The target is an Asp23/Gls24 family envelope stress response protein from Saccharopolyspora, possibly a single domain of it: MSAPVAEAQDAGERGSLEIDRGVLRKIVEHAASGVPGVARTRRGPSAKLSGPAEELRIRLDLPVSYPEPVRETARAVREAVSEELERLADAGVLNVEVTVSALVPAARRNRVE

The starting binder is an antibody Fv: VH: QVQLVQSGAEVKKPGSSVKVSCKASGGSLSDYPISWVRQAPGQGLEWMGWILPVVDDTNYAQKFQGRVIITADESSNTAYMELNSLKSEDTAVYYCAKRALVENRGGRPRSTSGLGIWGQGTMVTVSS VL: DIVLTQTPLSLPVSLGDQASISCRSSQSLQRSNGKNYLHWYLQKPGQSPKLLIYKASNRFSGVPDRFSGSGSGTDFTLKISRVEAEDLGVYFCSQSRYFPSITFGAGTKLELK

The two are predicted to dock like this:
Amino acid sequence: MSAPVAEAQDAGERGSLEIDRGVLRKIVEHAASGVPGVARTRRGPSAKLSGPAEELRIRLDLPVSYPEPVRETARAVREAVSEELERLADAGVLNVEVTVSALVPAARRNRVE
Amino acid sequence: QVQLVQSGAEVKKPGSSVKVSCKASGGSLSDYPISWVRQAPGQGLEWMGWILPVVDDTNYAQKFQGRVIITADESSNTAYMELNSLKSEDTAVYYCAKRALVENRGGRPRSTSGLGIWGQGTMVTVSS
Amino acid sequence: DIVLTQTPLSLPVSLGDQASISCRSSQSLQRSNGKNYLHWYLQKPGQSPKLLIYKASNRFSGVPDRFSGSGSGTDFTLKISRVEAEDLGVYFCSQSRYFPSITFGAGTKLELK
């Protein structure tokens, strides 16, 4: 059930239902994966969401490319996630807890002519 | 300036299906949710559902769950709404619409949350 | 489910009159960020709806300043300070507090006496 709501146009107590968390989770994971410094892995970023749509609490497991600066990558991820949730879903973020799930070595770059 | 252009009017028999297209120009379909809203003659507006193409996710109003399928084709920049098992009560103008954005701050637009861009509408008439 | 009740359903006016249209919601449309997710649309005969006011009080691009929106929580008002012929049509309020679900009021027809 993608929408948490019975009939949005009809009156009722269900009219206070929250936005479908599955959609919000997909937005978060997508936004995080697009940030430089986030490693491309088979699973990618993984998010868990709680709270109302205007004050989401997000726990995000983030694979980070080594030696990218982890703190700066996490900050950029929090910003991107917050911005995309507002833009795409009119959702608000109370906090994003980032846990580095992996440090993935970036391939060493050799000069090639 | 994004524009939404819809397919032409259709006349359908009860029990059949209709698929209405909504082509975006002046912007990418994948950047925003696309909603479908209908209006029966002389009646108000009724939200049917939406698609968020970037994560390929859909949400449908309960009234239409099981009968409506909303899809998007990014290569043609076109969204579709298919309504199955048509009844005479489904005679309506069908609109696609997207939220308007305002206040670019360093290339970071903010949502109005309101539907500011509408297609021209597609009349679907269901009669025997 | 959220119910939006518009009053009046028909509002006959003379050009130059002030017009006032009410929208009452069965539940609060205010989020914890203090913003009210209530919007106003005008639909002229044979046309698509056009956004006039978003988030209770913000005029959308190109909307004349004779239109103003006010209210919060459950009670909202659209005012037109001096009605012009181009303002005739049906006005709808709409809520997006519980995105992605959208609800519309039944409409108020602004028409000449």
């Amino acid at each position: 059930m993608s929408a948490p709501v019975a009939e949005a146009q009809d009156a009722g107590e269900r009219g206070s239902l929250e936005i479908d968390r599955g959609v919000l989770r997909k937005i978060v994971e997508h936004a995080a994966s697009g940030v430089p410094g986030v490693a491309r892995t088979r699973r990618g970023p993984s998010a868990k969401l709680s709270g109302p749509a205007e004050e989401l609490r997000i726990r995000l497991d983030l694979p980070v490319s080594y030696p990218e600066p982890v703190r700066e990558t996490a900050r950029a991820v929090r910003e991107a996630v917050s911005e995309e949730l507002e833009r795409l879903a009119d959702a608000g973020v109370l906090n994003v807890e980032v846990t580095v799930s992996a440090l993935v070595p970036a391939a060493r770059r050799n000069r090639v002519e | 300036q994004v524009q939404l252009v819809q397919s032409g009017a259709e006349v359908k028999k009860p029990g059949s299906s209709v698929k209405v297209s909504c082509k975006a120009s002046g912007g990418s379909l994948s950047d925003y949710p696309i909603s479908w809203v209908r209006q029966a003659p002389g009646q108000g507006l009724e939200w049917m559902g939406w698609i968020l193409p970037v994560v390929d996710d859909t949400n449908y109003a309960q009234k239409f769950q099981g009968r409506v399928i909303i899809t998007a084709d990014e290569s043609s920049n076109t969204a579709y709404m298919e309504l199955n098992s048509l009844k005479s009560e489904d005679t309506a103008v069908y609109y696609c619409a997207k939220r308007a954005l305002v206040e670019n701050r360093g290339g970071r637009p903010r949502s109005t949350s309101g539907l500011g861009i509408w297609g021209q509408g597609t009349m679907v008439t269901v009669s025997s | 489910d959220i119910v939006l009740t518009q009053t009046p359903l028909s509002l006959p006016v003379s050009l130059g009159d002030q017009a006032s249209i009410s929208c009452r919601s069965s539940q609060s449309l205010q989020r914890s960020n203090g913003k009210n997710y209530l919007h106003w649309y005008l639909q002229k005969p044979g046309q698509s709806p056009k956004l006039l006011i978003y988030k209770a009080s913000n005029r959308f691009s190109g909307v004349p300043d004779r239109f103003s929106g006010s209210g919060s929580g459950t009670d909202f008002t659209l005012k037109i300070s001096r009605v012009e012929a181009e303002d005739l049509g049906v006005y709808f309020c709409s809520q997006s507090r519980y995105f992605p679900s959208i609800t519309f009021g039944a409409g108020t027809k602004l028409e000449l006496k």

Heavy and light chain residues carry the prefixes H: and L:, numbered sequentially along each chain, and target residues have no prefix. The site spans a helix bearing V23, K26, I27 and H30, another running from E83 to A89, and loops around L17, E54 and D90. All structures and outcomes here are computed, with no experiment behind them. Each design is made from the best one so far, the incumbent, and compared with it.

We begin with H:P33V in CDR-H1 and L:S32P in CDR-L1, where the old residues just graze L88 and E54 respectively. On this prediction, the pair would weaken binding. The valine still only grazes L88, the proline rests against E54, and the binder shifts. Proline may constrain the light chain loop awkwardly, but the contacts offer no clear explanation.

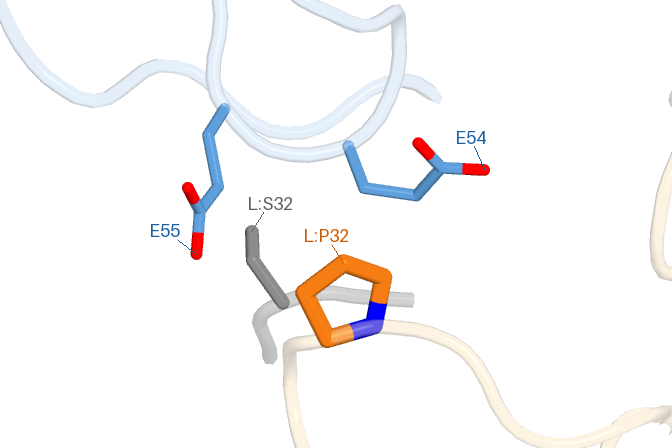
L:S32P beside E54 and E55, with the old side chain in gray, the new one in orange and target residues in blue. Dashes in these pictures mark polar contacts in a single prediction; the text goes by what most predictions agree on, which may be fewer bonds.

The next design combines H:N59T, H:S111W, H:S113D and L:R31M. H:N59 lies at the edge of D20 and V23, while the others converge on D90: H:S111 rests against it, H:S113 hydrogen-bonds to it, and L:R31 bonds to its backbone while touching E54. Against the incumbent, predicted binding is far worse. No reliable pose emerges. Adding a negative charge and removing a positive one beside D90 is a plausible cause.

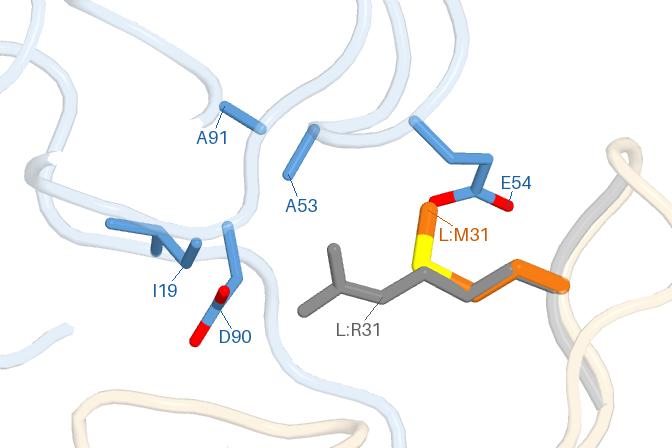
L:R31M, overlaid on the incumbent's pose, near I19, A53, E54, D90 and A91.

H:L52D replaces a CDR-H2 leucine lying against I27, and H:S111W again replaces the serine on D90. If both are introduced, the expected verdict is severe impairment. The binder has no trustworthy placement. Either a carboxylate against a hydrophobic side chain or a bulky ring in a serine's space could be responsible.

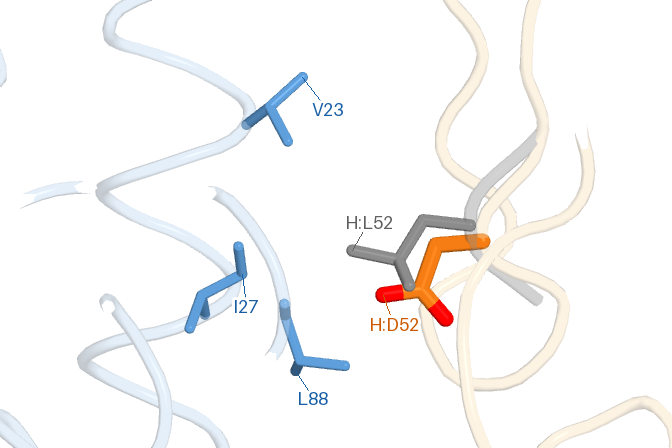
H:L52D, superimposed on the incumbent's pose, with V23, I27 and L88.

Now come H:Y32D, H:R108Y, L:Q27Y and L:T103M. H:Y32 brushes R87 and L88, H:R108 in CDR-H3 leans on E83, and neither light chain residue has a steady contact. This variant is one to drop, predicted to bind much worse. Its pose is too uncertain to read, though both heavy chain replacements make the binder more negative, which may suit this acidic site poorly.

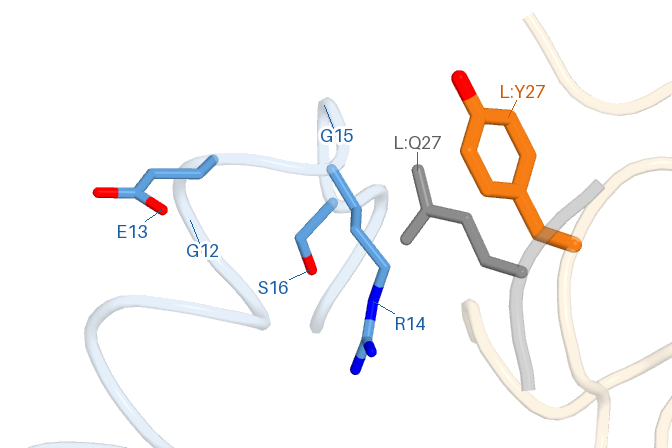
L:Q27Y and the target stretch from G12 to S16.

H:S113V and L:R31A replace the serine bonded to D90 and the arginine spanning E54 and the D90 backbone. With these, predicted affinity falls. Valine touches D90 but cannot hydrogen-bond to it, and alanine hardly reaches E54. In the shifted pose H:D31 gains a salt bridge to R87 and L:F99 leaves A89. The lost bonds to D90 are the likely cost.

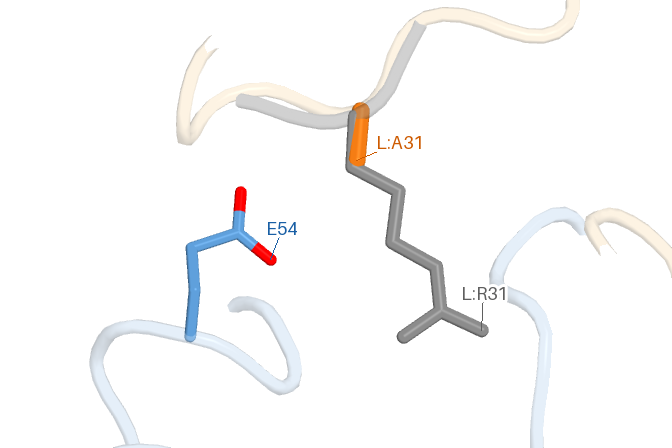
L:R31A near E54, with the old binder laid onto the new pose.

H:V55I enlarges a CDR-H2 valine lying on K26 and H30, while L:S101W replaces a CDR-L3 serine with no steady partner. On this prediction, binding would be stronger, and the design becomes the incumbent. Isoleucine keeps the same partners, and tryptophan reaches L17. As the pose adjusts, L:I2 also meets L17, and L:F99 trades I19 for L24. More buried hydrophobic surface probably helps, though the credit cannot be divided.

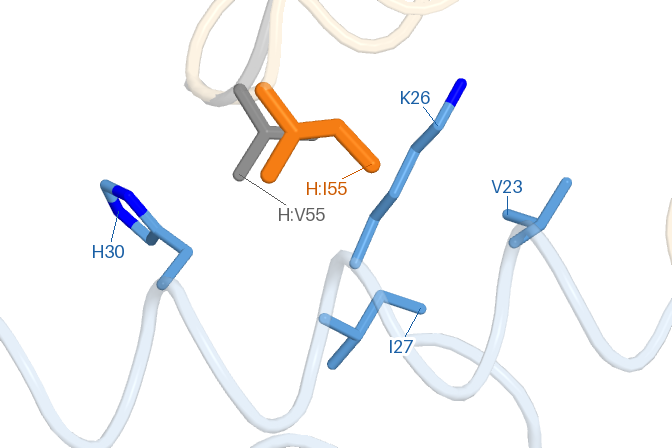
H:V55I alongside V23, K26, I27 and H30.

H:D57V removes a CDR-H2 salt bridge to K26, and L:W101S takes back the tryptophan on L17. Compared with the incumbent, the modelled result is worse. Valine settles against V23 and K26, but the serine finds no partner. The binder moves, gaining CDR-H3 salt bridges to E83 and D90 while losing light chain contacts with E54 and E18. That weakened light chain grip may be the larger problem.

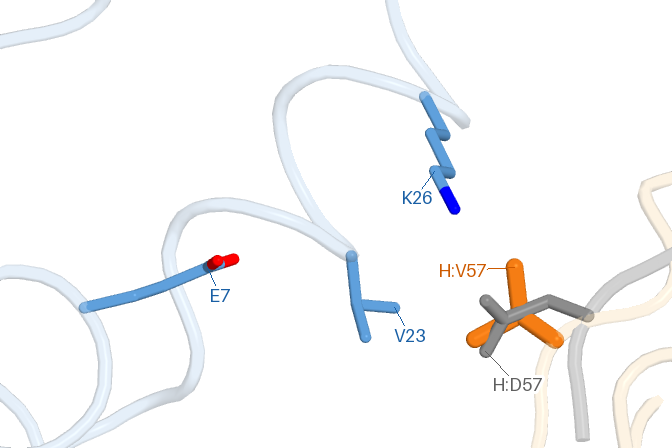
H:D57V with E7, V23 and K26.

H:Y32R replaces a tyrosine that skims R87, and H:S113K replaces the serine bonded to D90. If these go in, the predicted verdict is impairment. The arginine still only skims R87, now with a like charge. The lysine touches D90 but bonds to the backbone of R87 and L88. Opposite charge does not guarantee a salt bridge, and a short hydroxyl side chain seems the better fit here.

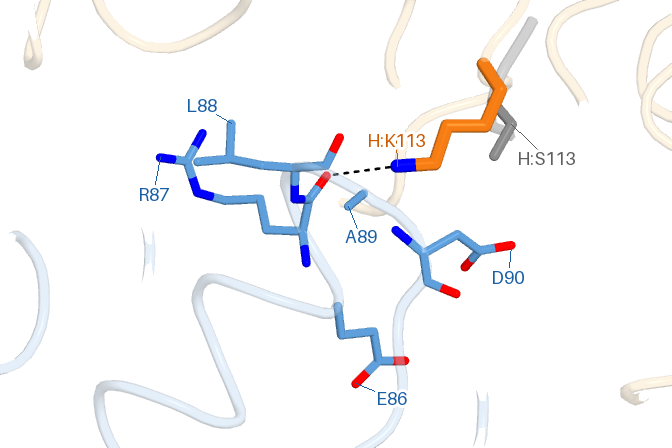
H:S113K beside E86, R87, L88, A89 and D90.

L:K55Y changes a CDR-L2 lysine that forms a salt bridge with D90, and L:R97F changes an arginine at the fringe of I19. The variant is set aside, with weaker binding predicted. Tyrosine hydrogen-bonds to D90, while phenylalanine makes no lasting contact. The pose shifts, and both H:S113 and L:R31 lose their bonds to D90. New contacts with R87 and E54 apparently cannot make up for that.

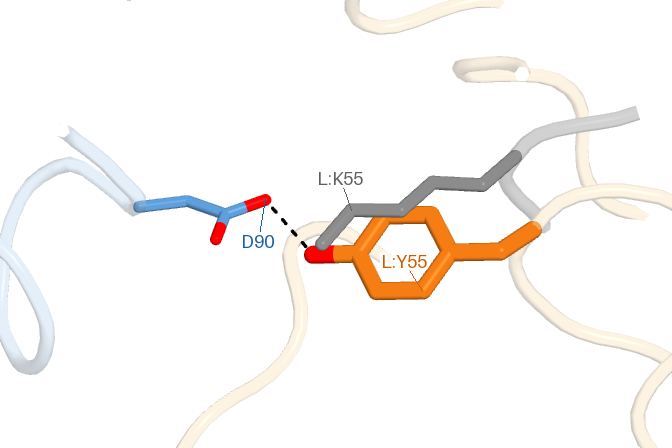
L:K55Y next to D90.

H:P33R replaces the proline near L88, and L:Y37H replaces a CDR-L1 tyrosine that both rests on D90 and hydrogen-bonds to it. With this pair, computed affinity falls steeply. Histidine loses steady contact, and arginine only brushes L88 and A89. The binder shifts, pulling L:Y98 off E18 and L:F99 off D20 and L24. Histidine may be too short for D90, and arginine too large for its spot.

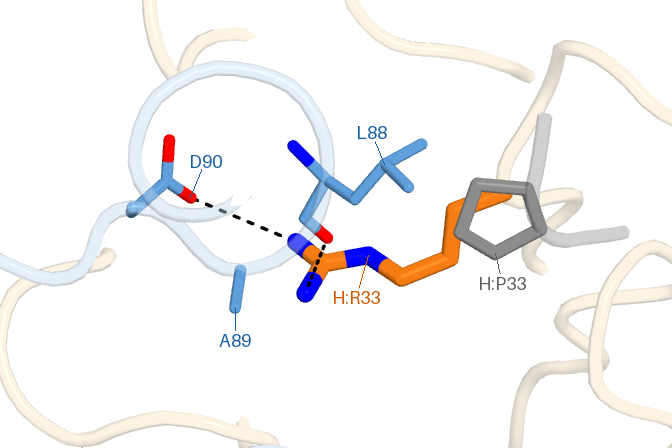
H:P33R near L88, A89 and D90.

H:V54I extends a CDR-H2 valine on H30, and H:D57T removes the salt bridge to K26. On this prediction, the two would strengthen binding, making a new incumbent. Isoleucine stays on H30, and threonine lightly touches V23 and K26. Elsewhere L:D1 bonds to S16, L:Y98 reaches I19, and L:W101 bonds to the G15 backbone as it and L:I2 leave L17. The salt bridge seems dispensable, so the earlier H:D57V result may owe more to valine itself or to the missing tryptophan.

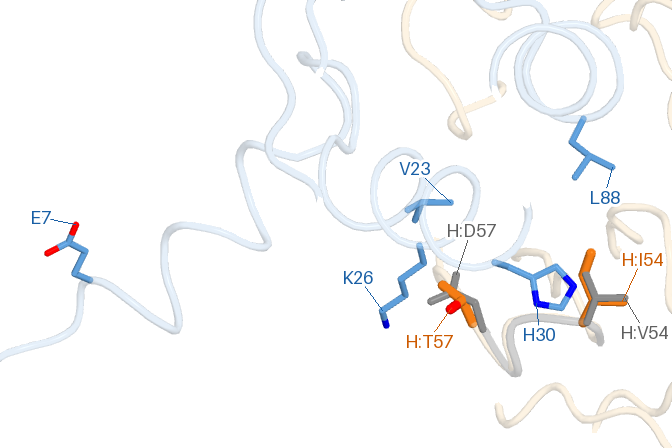
H:D57T and H:V54I with E7, V23, K26, H30 and L88.

L:R31W and L:N33Y put aromatic rings into CDR-L1. The arginine touches A53, forms a salt bridge with E54 and bonds to the D90 backbone, while the asparagine rests on E54. Relative to the incumbent, predicted binding is much worse. Tryptophan covers A53, E54, D90 and A91 without those bonds, and tyrosine has no steady partner. L:R97 takes up a salt bridge to E54, but H:R110 loses its bonds to D90 and H:S111 its bond to E86. Bulk seems a poor substitute for polar pairing here.

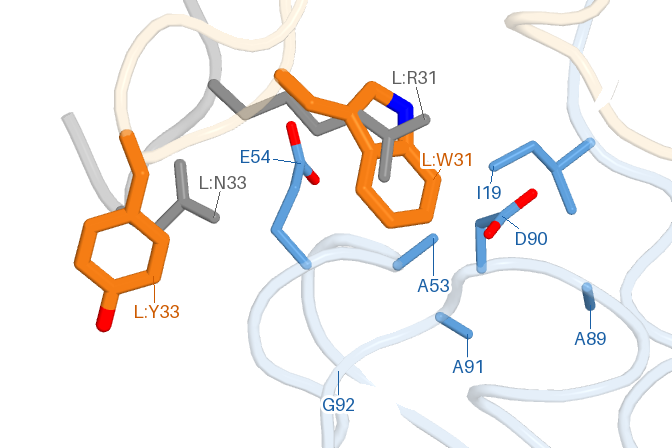
L:R31W and L:N33Y among I19, A53, E54 and A89 through G92.

H:I55W enlarges the isoleucine on K26 and H30, and H:S111N replaces a serine that touches D90 and shares a backbone hydrogen bond with E86. If both are made, the expected verdict is impairment. Tryptophan adds I27, and asparagine bonds to E86 and R87. However, the pose shifts, and H:W50, H:L52 and H:I54 come off V23, I27 and H30 respectively. The large ring may pry its neighbours away from the helix.

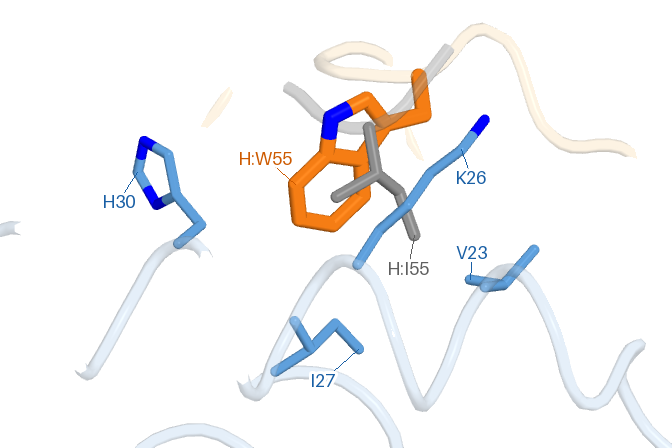
H:I55W against V23, K26, I27 and H30.

H:D31N, H:Y32F and H:P33G rework CDR-H1, joined by L:Y98F in CDR-L3. H:D31 bonds through its backbone to R87, H:Y32 grazes R87 and L88, H:P33 grazes L88, and L:Y98 lies along L17, E18 and I19. This variant is a keeper, predicted to bind better, and takes over as incumbent. H:N31 and L:F98 keep the old contacts, H:F32 only grazes L88, and H:G33 has no steady partner, while H:W50 leaves V23. These contacts do not explain the gain, though shedding a negative charge or relaxing the loop might.

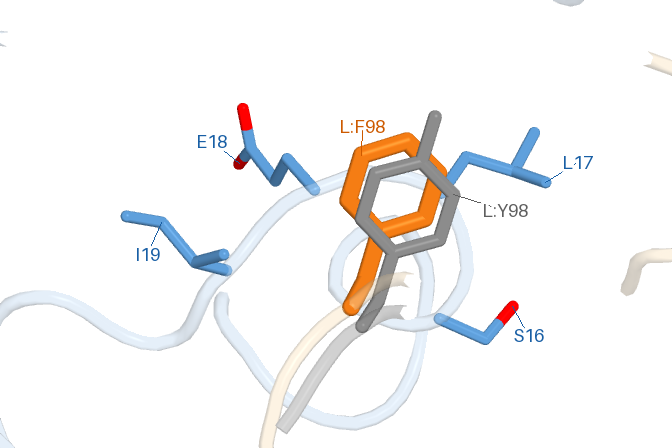
L:Y98F along S16, L17, E18 and I19.

L:N33D changes the asparagine on E54. Its companion, L:F99L, shrinks a CDR-L3 phenylalanine that nestles among V23, L24, L88 and A89 and shares a backbone hydrogen bond with D20. With these, predicted affinity drops sharply. Aspartate stays against the like-charged E54, leucine reaches only I19 and A89, and L:D1 and L:W101 lose their hold on S16 and G15. Charge repulsion and an underfilled pocket probably both contribute.

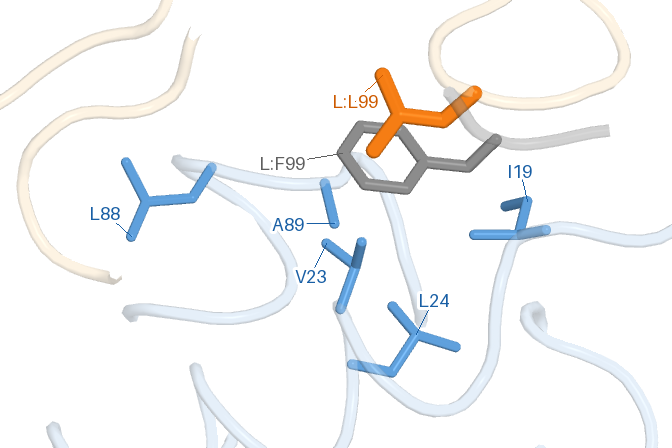
L:F99L among I19, V23, L24, L88 and A89.

L:F99W enlarges that same phenylalanine, alongside H:R108N. The arginine bonds to S82, leans on E83 and forms a salt bridge with E86. On this prediction, binding would be far weaker. Asparagine hardly reaches E83. Tryptophan keeps the hydrophobic partners, adding I19 and a bond to the L88 backbone, but loses the D20 bond. The pose shifts, costing CDR-H2 contacts with D20, K26 and H30. The pocket may be overfilled, although the missing arginine could also account for the result.

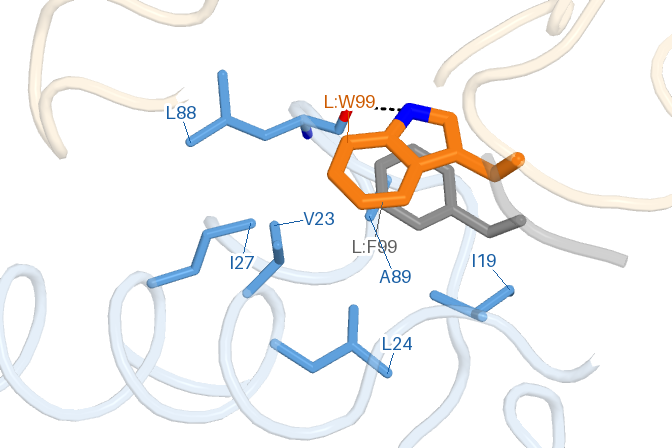
L:F99W surrounded by I19, V23, L24, I27, L88 and A89.

H:N31D restores aspartate where the backbone bonds to R87, and H:N59Y replaces a CDR-H2 asparagine now hydrogen-bonded to D20. Set against the incumbent, predicted binding is worse. The R87 bond survives, but tyrosine trades D20 for V5. H:R108 gains a salt bridge to E79, while H:I55 leaves H30, L:D1 leaves S16 and L:R31 loses its salt bridge to E54. The lost D20 bond and the restored negative charge are both plausible causes.

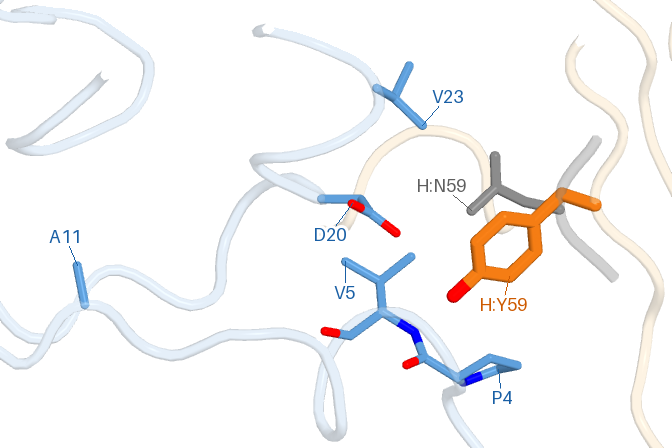
H:N59Y with P4, V5, A11, D20 and V23.

The best design overall carries H:D31N, H:Y32F, H:P33G, H:V54I, H:V55I, H:D57T, L:Y98F and L:S101W. It has a confidently modelled interface and is predicted to bind far better than the start.

Its sequence is: VH: QVQLVQSGAEVKKPGSSVKVSCKASGGSLSNFGISWVRQAPGQGLEWMGWILPIIDTTNYAQKFQGRVIITADESSNTAYMELNSLKSEDTAVYYCAKRALVENRGGRPRSTSGLGIWGQGTMVTVSS VL: DIVLTQTPLSLPVSLGDQASISCRSSQSLQRSNGKNYLHWYLQKPGQSPKLLIYKASNRFSGVPDRFSGSGSGTDFTLKISRVEAEDLGVYFCSQSRFFPWITFGAGTKLELK

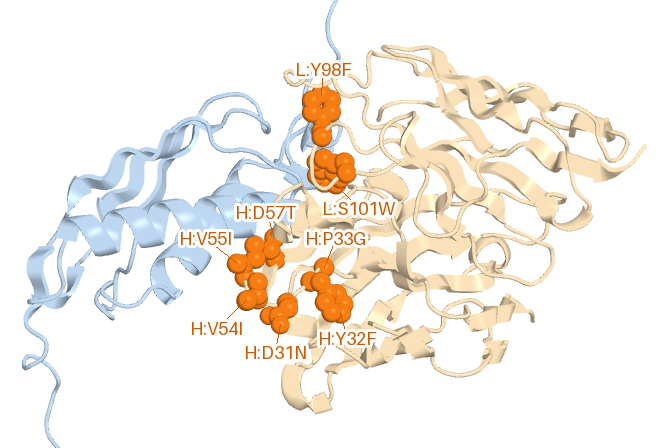
The final complex, with the target in pale blue, the binder in pale orange and the changed side chains as orange spheres.

Since replacements always come in groups, lessons about single positions are inferences. The predictions favor polar and basic partners for the target's acidic patches. Around D90, that means small serines at H:111 and H:113, plus H:R110, L:Y37 and L:K55. L:R31 links D90 to E54, with L:S32 and L:N33 alongside, and H:R108 pairs with E86.

The hydrophobic surfaces appear to want a close fit: phenylalanine at L:99 for the pocket of V23, L24, L88 and A89, and leucine at H:52 with isoleucines at H:54 and H:55 along I27 and H30. Aromatic L:F98 and L:W101 cover the stretch from G15 to I19, while neutral H:T57 and H:N59 hydrogen-bond to K26 and D20. The predictions discourage adding acidic side chains, removing the arginines that face E54 and E86, resizing L:F99, and crowding H:55 or the D90 region with larger residues, even when those make new contacts of their own.